# Questions at the Interface: A Nanobody Meets an RNA Polymerase Domain

The target is the C-terminal domain of the RNA polymerase alpha chain from Pedobacter.

Target sequence: MEKEDILDIPIEKLGFSSNFRRACDTMNVSTLNDITSVLPEQLINKKGFSYSWLGELSAYLDKKGLLHLLQRP

Starting nanobody, the first incumbent, numbered sequentially from its first residue: EVQLVESGGGVVQPGGSLRLSCVASRIISNLLAMAWYRQTPGNQRDWLATIIFERLKLYADSVKGRFTVSRDNAKNTVYLQMNSLRPEDTALYYCRDELHGYWGQGTLVTVSS

Here is the predicted structure of the unmutated complex.
């Protein structure tokens, strides 16, 4: 699976925890692209955002070599 | 496990400035949310500032305009620039990795005449 293809796969198919998936539902995001396309200011203000959620996300993206997508200007 | 080490504390007169440093002992890429807190004896630690996504900076009202958080990824270091210091800023200052819950040991800042 190419790294960029994973960004459009539904989050529920990527092996995240149930708490993570529930937070994503609350935040109204369905794919990693939905997350990485949102401005950081908007992301931290979404209902469901937490540092626990961000920690699981960043670990996943780091393992895939994609952590830089959270650090875009 | 990340170890966080604060430095740069000291004694300064009111109106003075100090820059605190927080050096992470490893892994820079997972330090997406780093914060500064302070504590006086007998009180809980008070949140001061957070730098998240390497650029978004959040401040407590008590320090807005006087304190600036920043980071240098090449040095695995987060900074707190403290200006216009007041006696009530006297405290033990901690950095924290908000994603992982790790605390540093603290560095003491004393603001006195």
């Amino acid at each position: 699976m190419e790294k960029e293809d994973i960004l459009d796969i539904p989050i529920e198919k990527l092996g995240f925890s149930s708490n993570f998936r529930r937070a994503c539902d609350t935040m109204n995001v369905s794919t990693l692209n939905d997350i990485t396309s949102v401005l950081p200011e908007q992301l931290i203000n979404k209902k469901g955002f937490s540092y626990s959620w961000l920690g699981e996300l960043s670990a996943y993206l780091d393992k895939k070599g994609l952590l830089h997508l959270l650090q875009r200007p | 496990e990340v170890q966080l080490v604060e430095s740069g504390g000291g004694v300064v007169q009111p109106g003075g400035s100090l820059r605190l440093s927080c050096v992470a002992s490893r892994i820079i890429s997972n330090l997406l949310a780093m914060a500064w807190y302070r504590q006086t004896p007998g009180n809980q630690r008070d949140w001061l500032a957070t730098i998240i996504f390497e650029r978004l900076k959040l401040y407590a009202d008590s320090v807005k305009g006087r304190f600036t958080v920043s980071r240098d990824n090449a040095k695995n270091t987060v900074y707190l620039q403290m200006n216009s210091l007041r006696p009530e800023d006297t405290a033990l200052y901690y950095c924290r990795d908000e994603l992982h819950g790790y605390w540093g040991q603290g560095t003491l800042v004393t603001v006195s005449s």

Binding has not been measured for any variant; the structures and the effects described here are all output from a structure prediction model.

## CDR2 against the helices

What follows from two substitutions in CDR2, I to L at position 52 and E to G at position 54?

Prediction: the pair is expected to help, and this variant becomes the incumbent. Binder I52 packs against the target's Y51 and L54; L52 keeps Y51 and exchanges L54 for I44. Binder E54 gives up a hydrogen bond and packing with the target's Q71, since glycine has no side chain to offer. Leucine is still greasy, which plausibly suits this patch, but the pair doesn't show which substitution matters more.

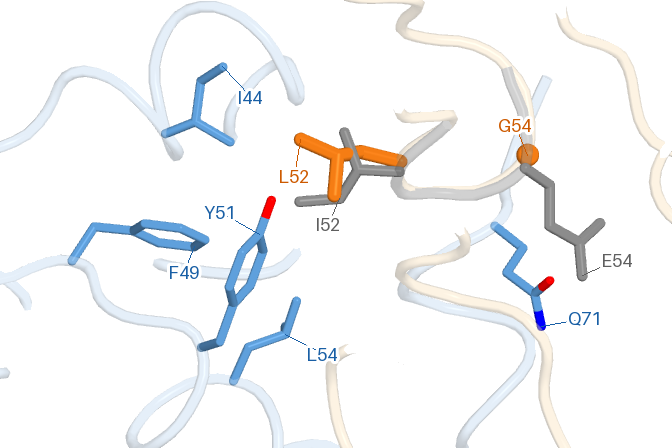
Close-up of I to L at position 52 and E to G at position 54, with the old side chains gray, the new ones orange, and target residues I44, F49, Y51, L54 and Q71 blue. Each close-up shows one of several predicted models, with close polar atoms joined by dashes; a bond that most other predictions lack is treated as absent in the text.

Now stay in CDR2 and change three residues: F to L at position 53, R to V at position 55 and L to Y at position 56. Does the surface accept them?

Prediction: this is a poorer predicted binder, and the incumbent stays. Binder F53 touches the target's P40, L43, L54 and L70, while L53 keeps only P40 and L70, adding a backbone hydrogen bond to Q71. V55 loses R55's hydrogen bond to the backbone of R72, although Y56 now makes one there. Y56 also drops E41 and I44. Valine's lack of a polar group likely explains the lost bond at 55; the blame for the overall result can't be divided.

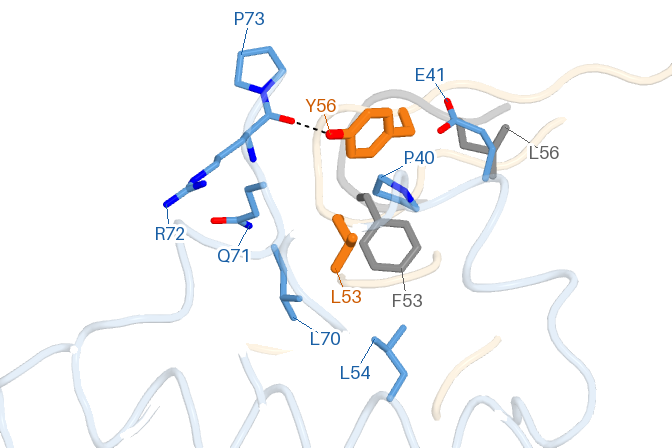
Close-up of F to L at position 53 and L to Y at position 56, with target residues P40, E41, L54, L70, Q71, R72 and P73.

## CDR1 and CDR3 at the flanks

What if S becomes Y at position 29 in CDR1, while L becomes I at position 99 in CDR3?

Prediction: essentially no change, so the incumbent stays. Binder S29 has a hydrogen bond to the target's D62, and Y29 makes no lasting contact. I99 holds on to L54 and G55 but lets go of Y51. Isoleucine is as greasy as leucine, which may be why most of that packing survives. The calculation doesn't say whether two small effects cancel or neither counts.

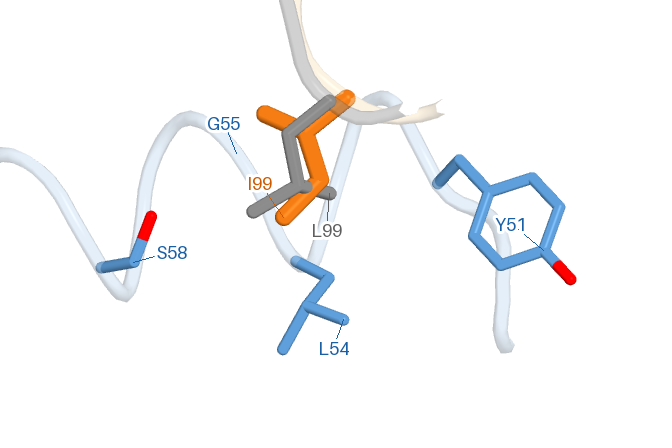
Close-up of L to I at position 99, with target residues Y51, L54, G55 and S58.

Take a single substitution next, L to V at position 56 in CDR2. Is a slightly smaller side chain any different here?

Prediction: the substitution is favored by the calculation, and the variant becomes the incumbent. V56 packs on the same target residues as L56 did: P40, E41 and I44. The differences lie elsewhere. Binder N30 gains a hydrogen bond to S58 and a backbone one to Q71 but leaves L67, F53 reaches F49, and S29 loses D62. Valine is smaller yet still greasy, so it may fill the same spot while letting its neighbors resettle.

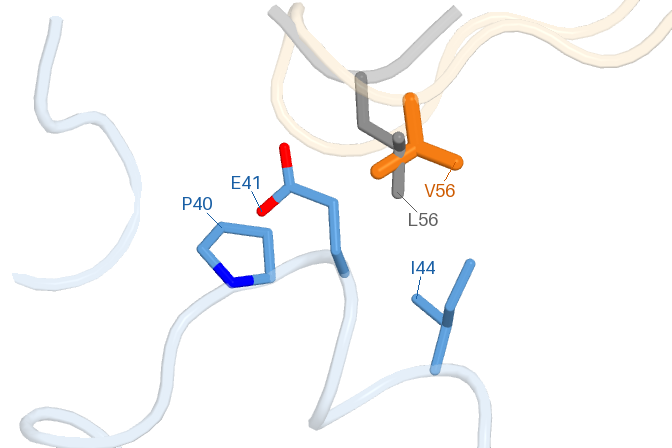
Close-up of L to V at position 56, with target residues P40, E41 and I44.

Consider F to L at position 53 in CDR2 together with H to R at position 100 in CDR3. How does this pair fare?

Prediction: it is strongly disfavored, and the incumbent stays. Binder F53 spans the target's P40, L43, I44, F49 and L54; L53 keeps only P40 and L54. Neither H100 nor R100 has a steady contact. N30 also loses its bonds to S58 and Q71, though it regains L67. Leucine's smaller size may account for the narrower packing, but not clearly for so large a loss, and the two substitutions are not separated.

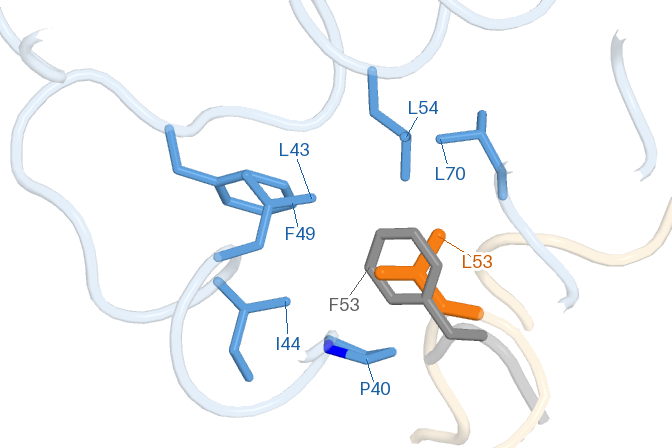
Close-up of F to L at position 53, with target residues P40, L43, I44, F49, L54 and L70.

Three substitutions come next: L to K at position 58 in CDR2, and L to I at position 99 with G to E at position 101 in CDR3. Do they improve matters?

Prediction: a gain, and this variant becomes the incumbent. K58 only grazes the target's I44, where L58 had nothing steady. I99 keeps L54 and G55 without Y51, and position 101 is out of contact before and after. Meanwhile N30 trades its S58 hydrogen bond for packing on L67, and L32 leaves Q71. These contacts do not explain the gain, and no one substitution can claim it.

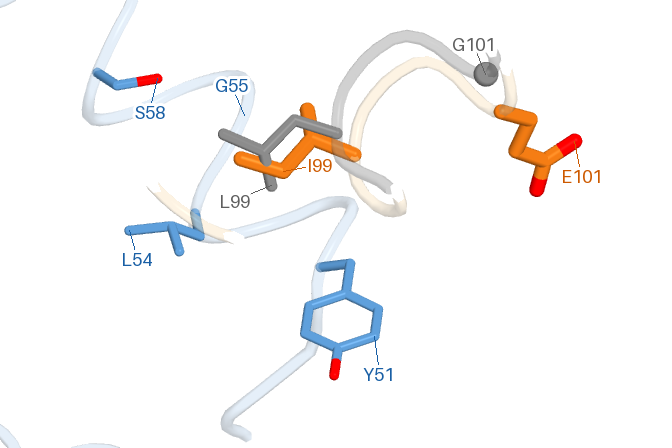
Close-up of L to I at position 99 and G to E at position 101, with target residues Y51, L54, G55 and S58.

## The charged rim and the greasy center

What becomes of the binder with N to Q at position 30 in CDR1, R to L at position 55 in CDR2 and E to Y at position 98 in CDR3?

Prediction: a large loss, leaving the incumbent in place. Q30 keeps the target's L67 and adds Q71, through packing and a backbone hydrogen bond. Y98 stays on Y51, as E98 did. The visible loss is at 55: R55 has a salt bridge with E41, hydrogen bonds to the backbone of R72 and P73, and packing on P40, whereas L55 only packs on P73. Uncharged leucine cannot form that salt bridge, but whether this drives the whole result is open.

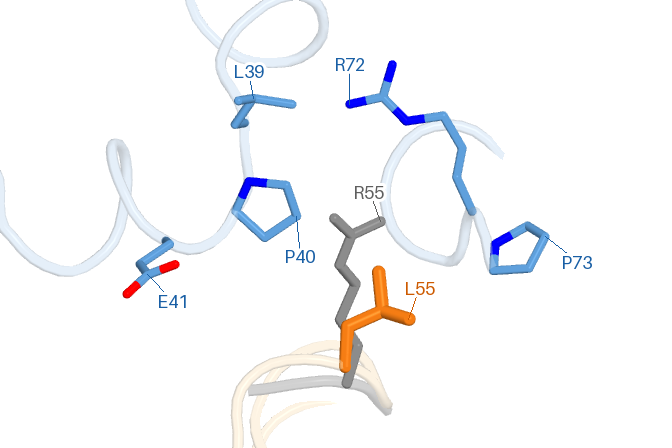
Close-up of R to L at position 55, with target residues L39, P40, E41, R72 and P73.

Here is a substitution on its own: F to N at position 53 in CDR2. What does a polar side chain do there?

Prediction: it is expected to hurt badly, and the incumbent stays. Binder F53 packs against the target's P40, I44, L54 and L70. With N53, the model can no longer place the binder reliably, so no new contacts can be read. Asparagine is small and polar, likely a poor replacement for a large ring among greasy residues.

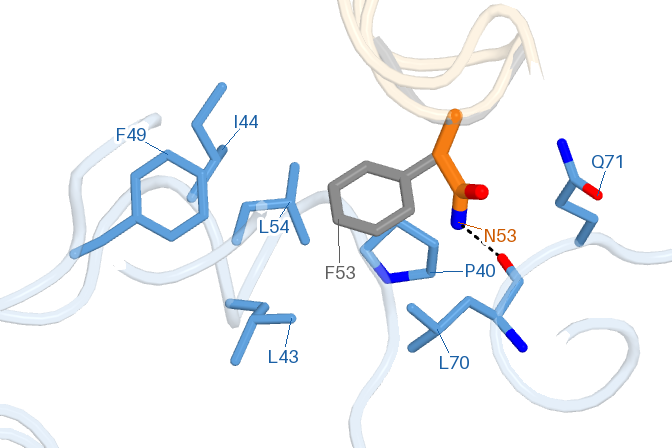
Close-up of F to N at position 53, with target residues P40, L43, I44, F49, L54, L70 and Q71.

Would tyrosine, which keeps a ring, do at position 53? The variant pairs F to Y there with L to D at position 32 in CDR1.

Prediction: a much poorer predicted binder; the incumbent is kept. L32 packs on the target's L54 and L70, and F53 on P40, I44, L54 and L70. Afterwards neither position has a dependable placement. D32 puts a negative charge among greasy residues, and Y53 adds a polar hydroxyl, so both plausibly contribute, in unknown shares.

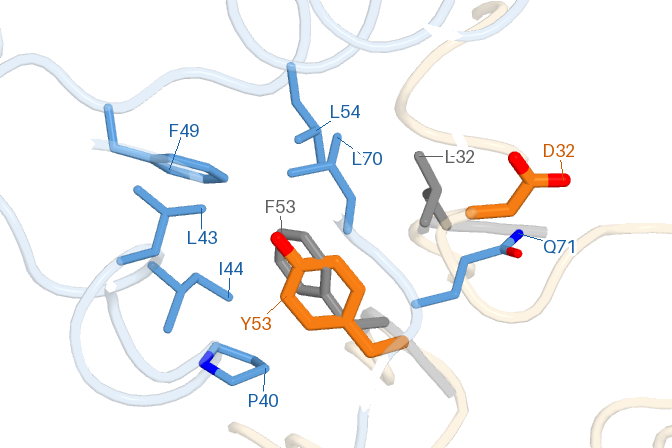
Close-up of F to Y at position 53 and L to D at position 32, with target residues P40, L43, I44, F49, L54, L70 and Q71.

What about two neighbors in CDR2, L to G at position 52 and F to L at position 53?

Prediction: strongly disfavored, so the incumbent remains. L52 packs on the target's I44 and Y51, beside F53 on P40, I44, L54 and L70. The variant yields no trustworthy arrangement for either. Glycine removes the whole side chain at 52, which probably costs that packing, but the share due to L53 is hidden.

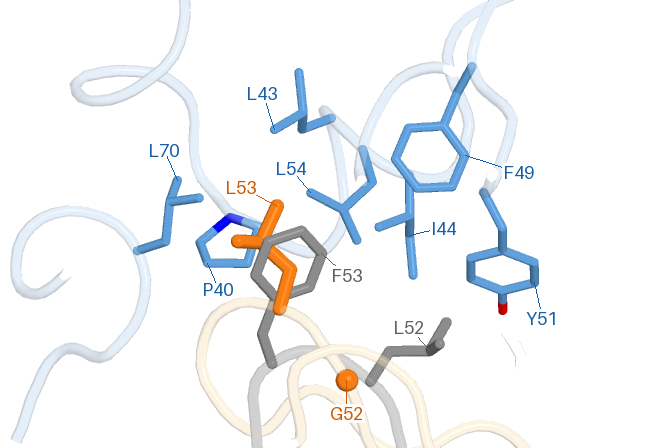
Close-up of F to L at position 53 and L to G at position 52, with target residues P40, L43, I44, F49, Y51, L54 and L70.

## CDR1 near D62, and the loops together

Try N to H at position 30 in CDR1 with R to N at position 55 in CDR2. Which way does it go?

Prediction: a better predicted binder, and the new incumbent. H30 keeps packing on the target's L67 and adds a hydrogen bond to D62. N55 has no steady contact, so R55's salt bridge with E41 and its bonds to the backbone of R72 and P73 are gone. L32 also loses L54 and L70. Histidine can hydrogen-bond with an acidic residue, a plausible benefit, yet the contacts alone don't show why it outweighs the losses.

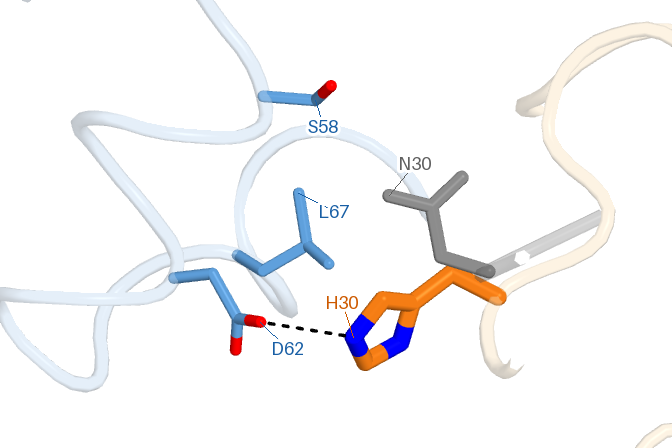
Close-up of N to H at position 30, with target residues S58, D62 and L67.

Next, T to N at position 50 and F to L at position 53, both in CDR2, join H to R at position 100 in CDR3. What now?

Prediction: the trio is favored, and it becomes the incumbent. L53 keeps the target's P40, I44 and L54 but loses L43, F49 and L70. N50 brushes Y51 just as T50 did, and R100 stays out of contact. In CDR1, H30 shifts its hydrogen bond from D62 to S58, while S29 bonds to D62. The new polar contacts may offset the lost packing. F to L and H to R did badly together earlier, so the background, the added N50 or both must matter.

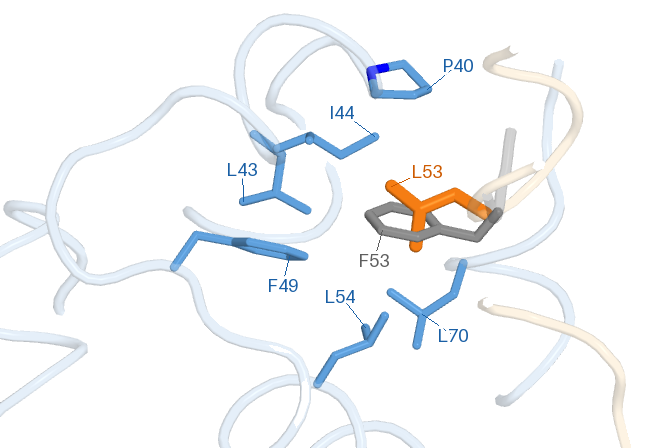
Close-up of F to L at position 53, with target residues P40, L43, I44, F49, L54 and L70.

Can N to L at position 50 in CDR2 combine with E to Q at position 98 and I to L at position 99 in CDR3?

Prediction: a severe loss, and the incumbent stays. The changed positions look much as before: L50 still skims the target's Y51, Q98 still packs on it, and L99 gains Y51 while losing G55. The damage shows nearby. L53 loses P40, G54 its backbone-to-backbone hydrogen bond with L70, and K58 its hydrogen bond to N45. Why these substitutions disturb those contacts is unclear.

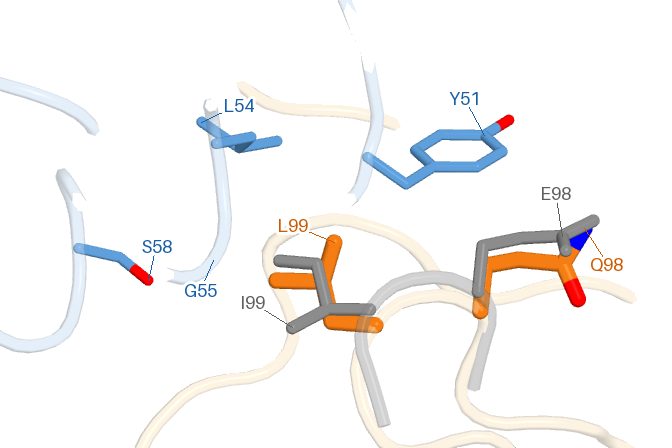
Close-up of I to L at position 99 and E to Q at position 98, with target residues Y51, L54, G55 and S58.

What if L to V at position 32 and A to G at position 33, in CDR1, accompany E to Y at position 98 in CDR3?

Prediction: expected to hurt greatly; the incumbent holds. L32 packs on the target's L70, and A33 and E98 both pack on Y51. None of the three replacements settles into a position the model trusts. Valine and glycine are smaller than what they replace, so lost packing is a reasonable suspicion, though the three effects are entangled.

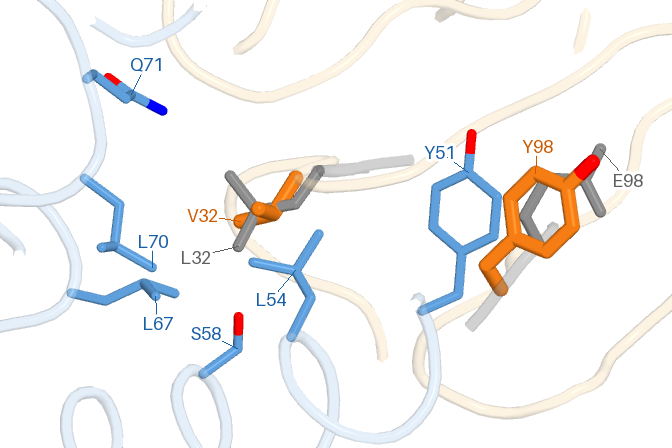
Close-up of L to V at position 32 and E to Y at position 98, with target residues Y51, L54, S58, L67, L70 and Q71.

Does restoring the ring help, with L to F at position 53 and G to S at position 54 in CDR2, plus L to V at position 32 in CDR1?

Prediction: heavily disfavored, with the incumbent unchanged. L53 packs on the target's P40, I44 and L54, G54 shares a backbone-to-backbone hydrogen bond with L70, and L32 packs on L70. The variant gives no reliable view of any of these. Valine's smaller size may weaken the packing at 32, but the result can't be assigned to one position.

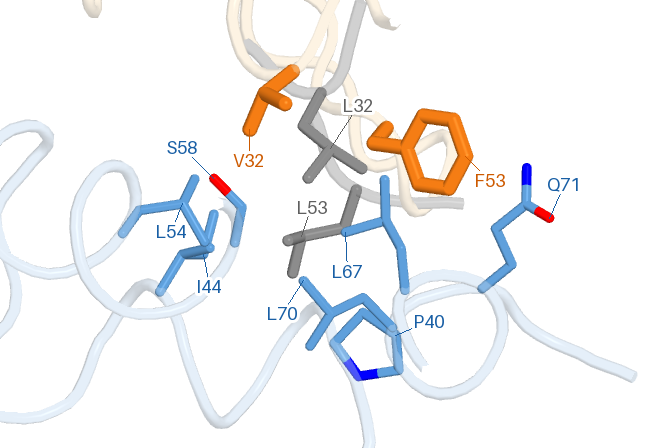
Close-up of L to F at position 53 and L to V at position 32, with target residues P40, I44, L54, S58, L67, L70 and Q71.

And L to F at position 53 with G to P at position 54, both in CDR2, and I to F at position 99 in CDR3?

Prediction: again a large loss, and the incumbent stays. F53 gains the target's L43 and a backbone hydrogen bond to Y51, P54 packs on P40 and I44, and F99 keeps L54 and G55. But G54's bond with L70 disappears, as do S29's with D62 and H30's with S58. Proline is more rigid than glycine, which may disfavor the old backbone bond; more packing does not rescue the variant.

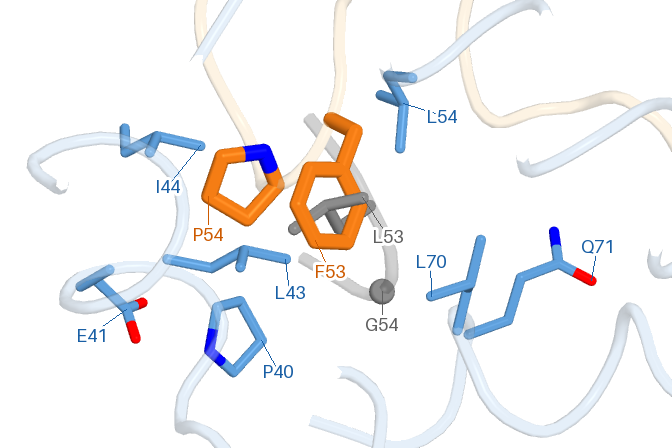
Close-up of L to F at position 53 and G to P at position 54, with target residues P40, E41, L43, I44, L54, L70 and Q71.

One substitution alone: L to F at position 32 in CDR1. Is a larger greasy side chain welcome?

Prediction: a predicted loss, so the incumbent stays. F32 touches more of the target, S58, L67, L70 and Q71, where L32 has only L70. However, L53 swaps P40 and I44 for L70, and G54 loses its backbone bond with L70. The bulkier ring may crowd the neighboring loop.

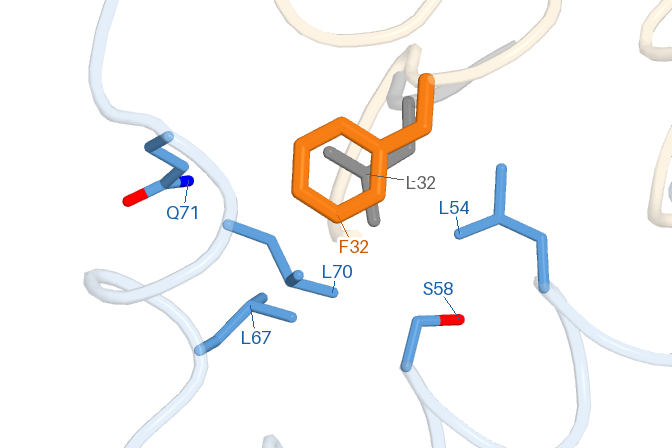
Close-up of L to F at position 32, with target residues L54, S58, L67, L70 and Q71.

## The whole interface

The overall best is the variant carrying N50, L53 and R100 on top of the earlier accepted substitutions. It is a far better predicted binder than the starting nanobody, with a confidently modelled interface.

Final sequence: EVQLVESGGGVVQPGGSLRLSCVASRIISHLLAMAWYRQTPGNQRDWLANILLGNVKKYADSVKGRFTVSRDNAKNTVYLQMNSLRPEDTALYYCRDEIREYWGQGTLVTVSS

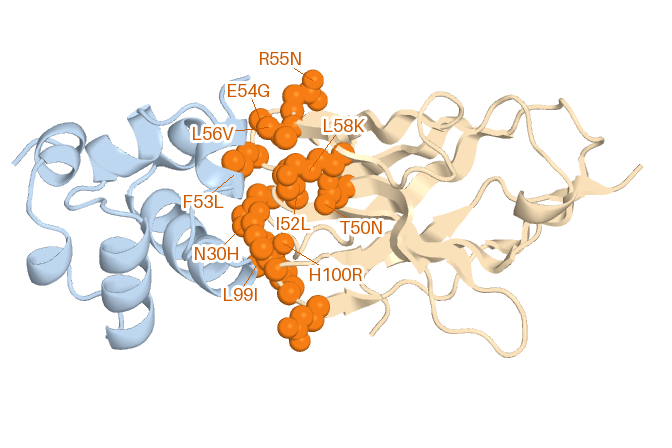
The whole final complex, with the target pale blue, the binder pale orange, and the side chains that differ from the start shown as orange spheres.

What, then, does this target want? The predictions favor greasy side chains on CDR2 at 52, 53 and 56, facing the target's P40, I44, Y51 and L54. Asparagine at 53 is strongly disfavored on its own. Phenylalanine and leucine each serve there in some backgrounds, so neither is a universal choice. Valine at 56 is the clearest small gain in fit, since it was tested alone.

In CDR1, leucine at 32 is the safest choice: phenylalanine alone is disfavored, and aspartate and valine appear only in losing combinations. Histidine at 30 looks useful near S58 and D62, though it arrives with another substitution.

In CDR3, isoleucine at 99 suits L54 and G55 in the final design, and glutamate at 98 is best left alone; its replacements all sit in losing combinations. The same caution covers glycine at 54, whose backbone meets L70. Lysine at 58 can reach N45, and position 55 tolerates losing its arginine in at least one background.

Above all, the predictions favor keeping the whole set of contacts together over enlarging any one of them.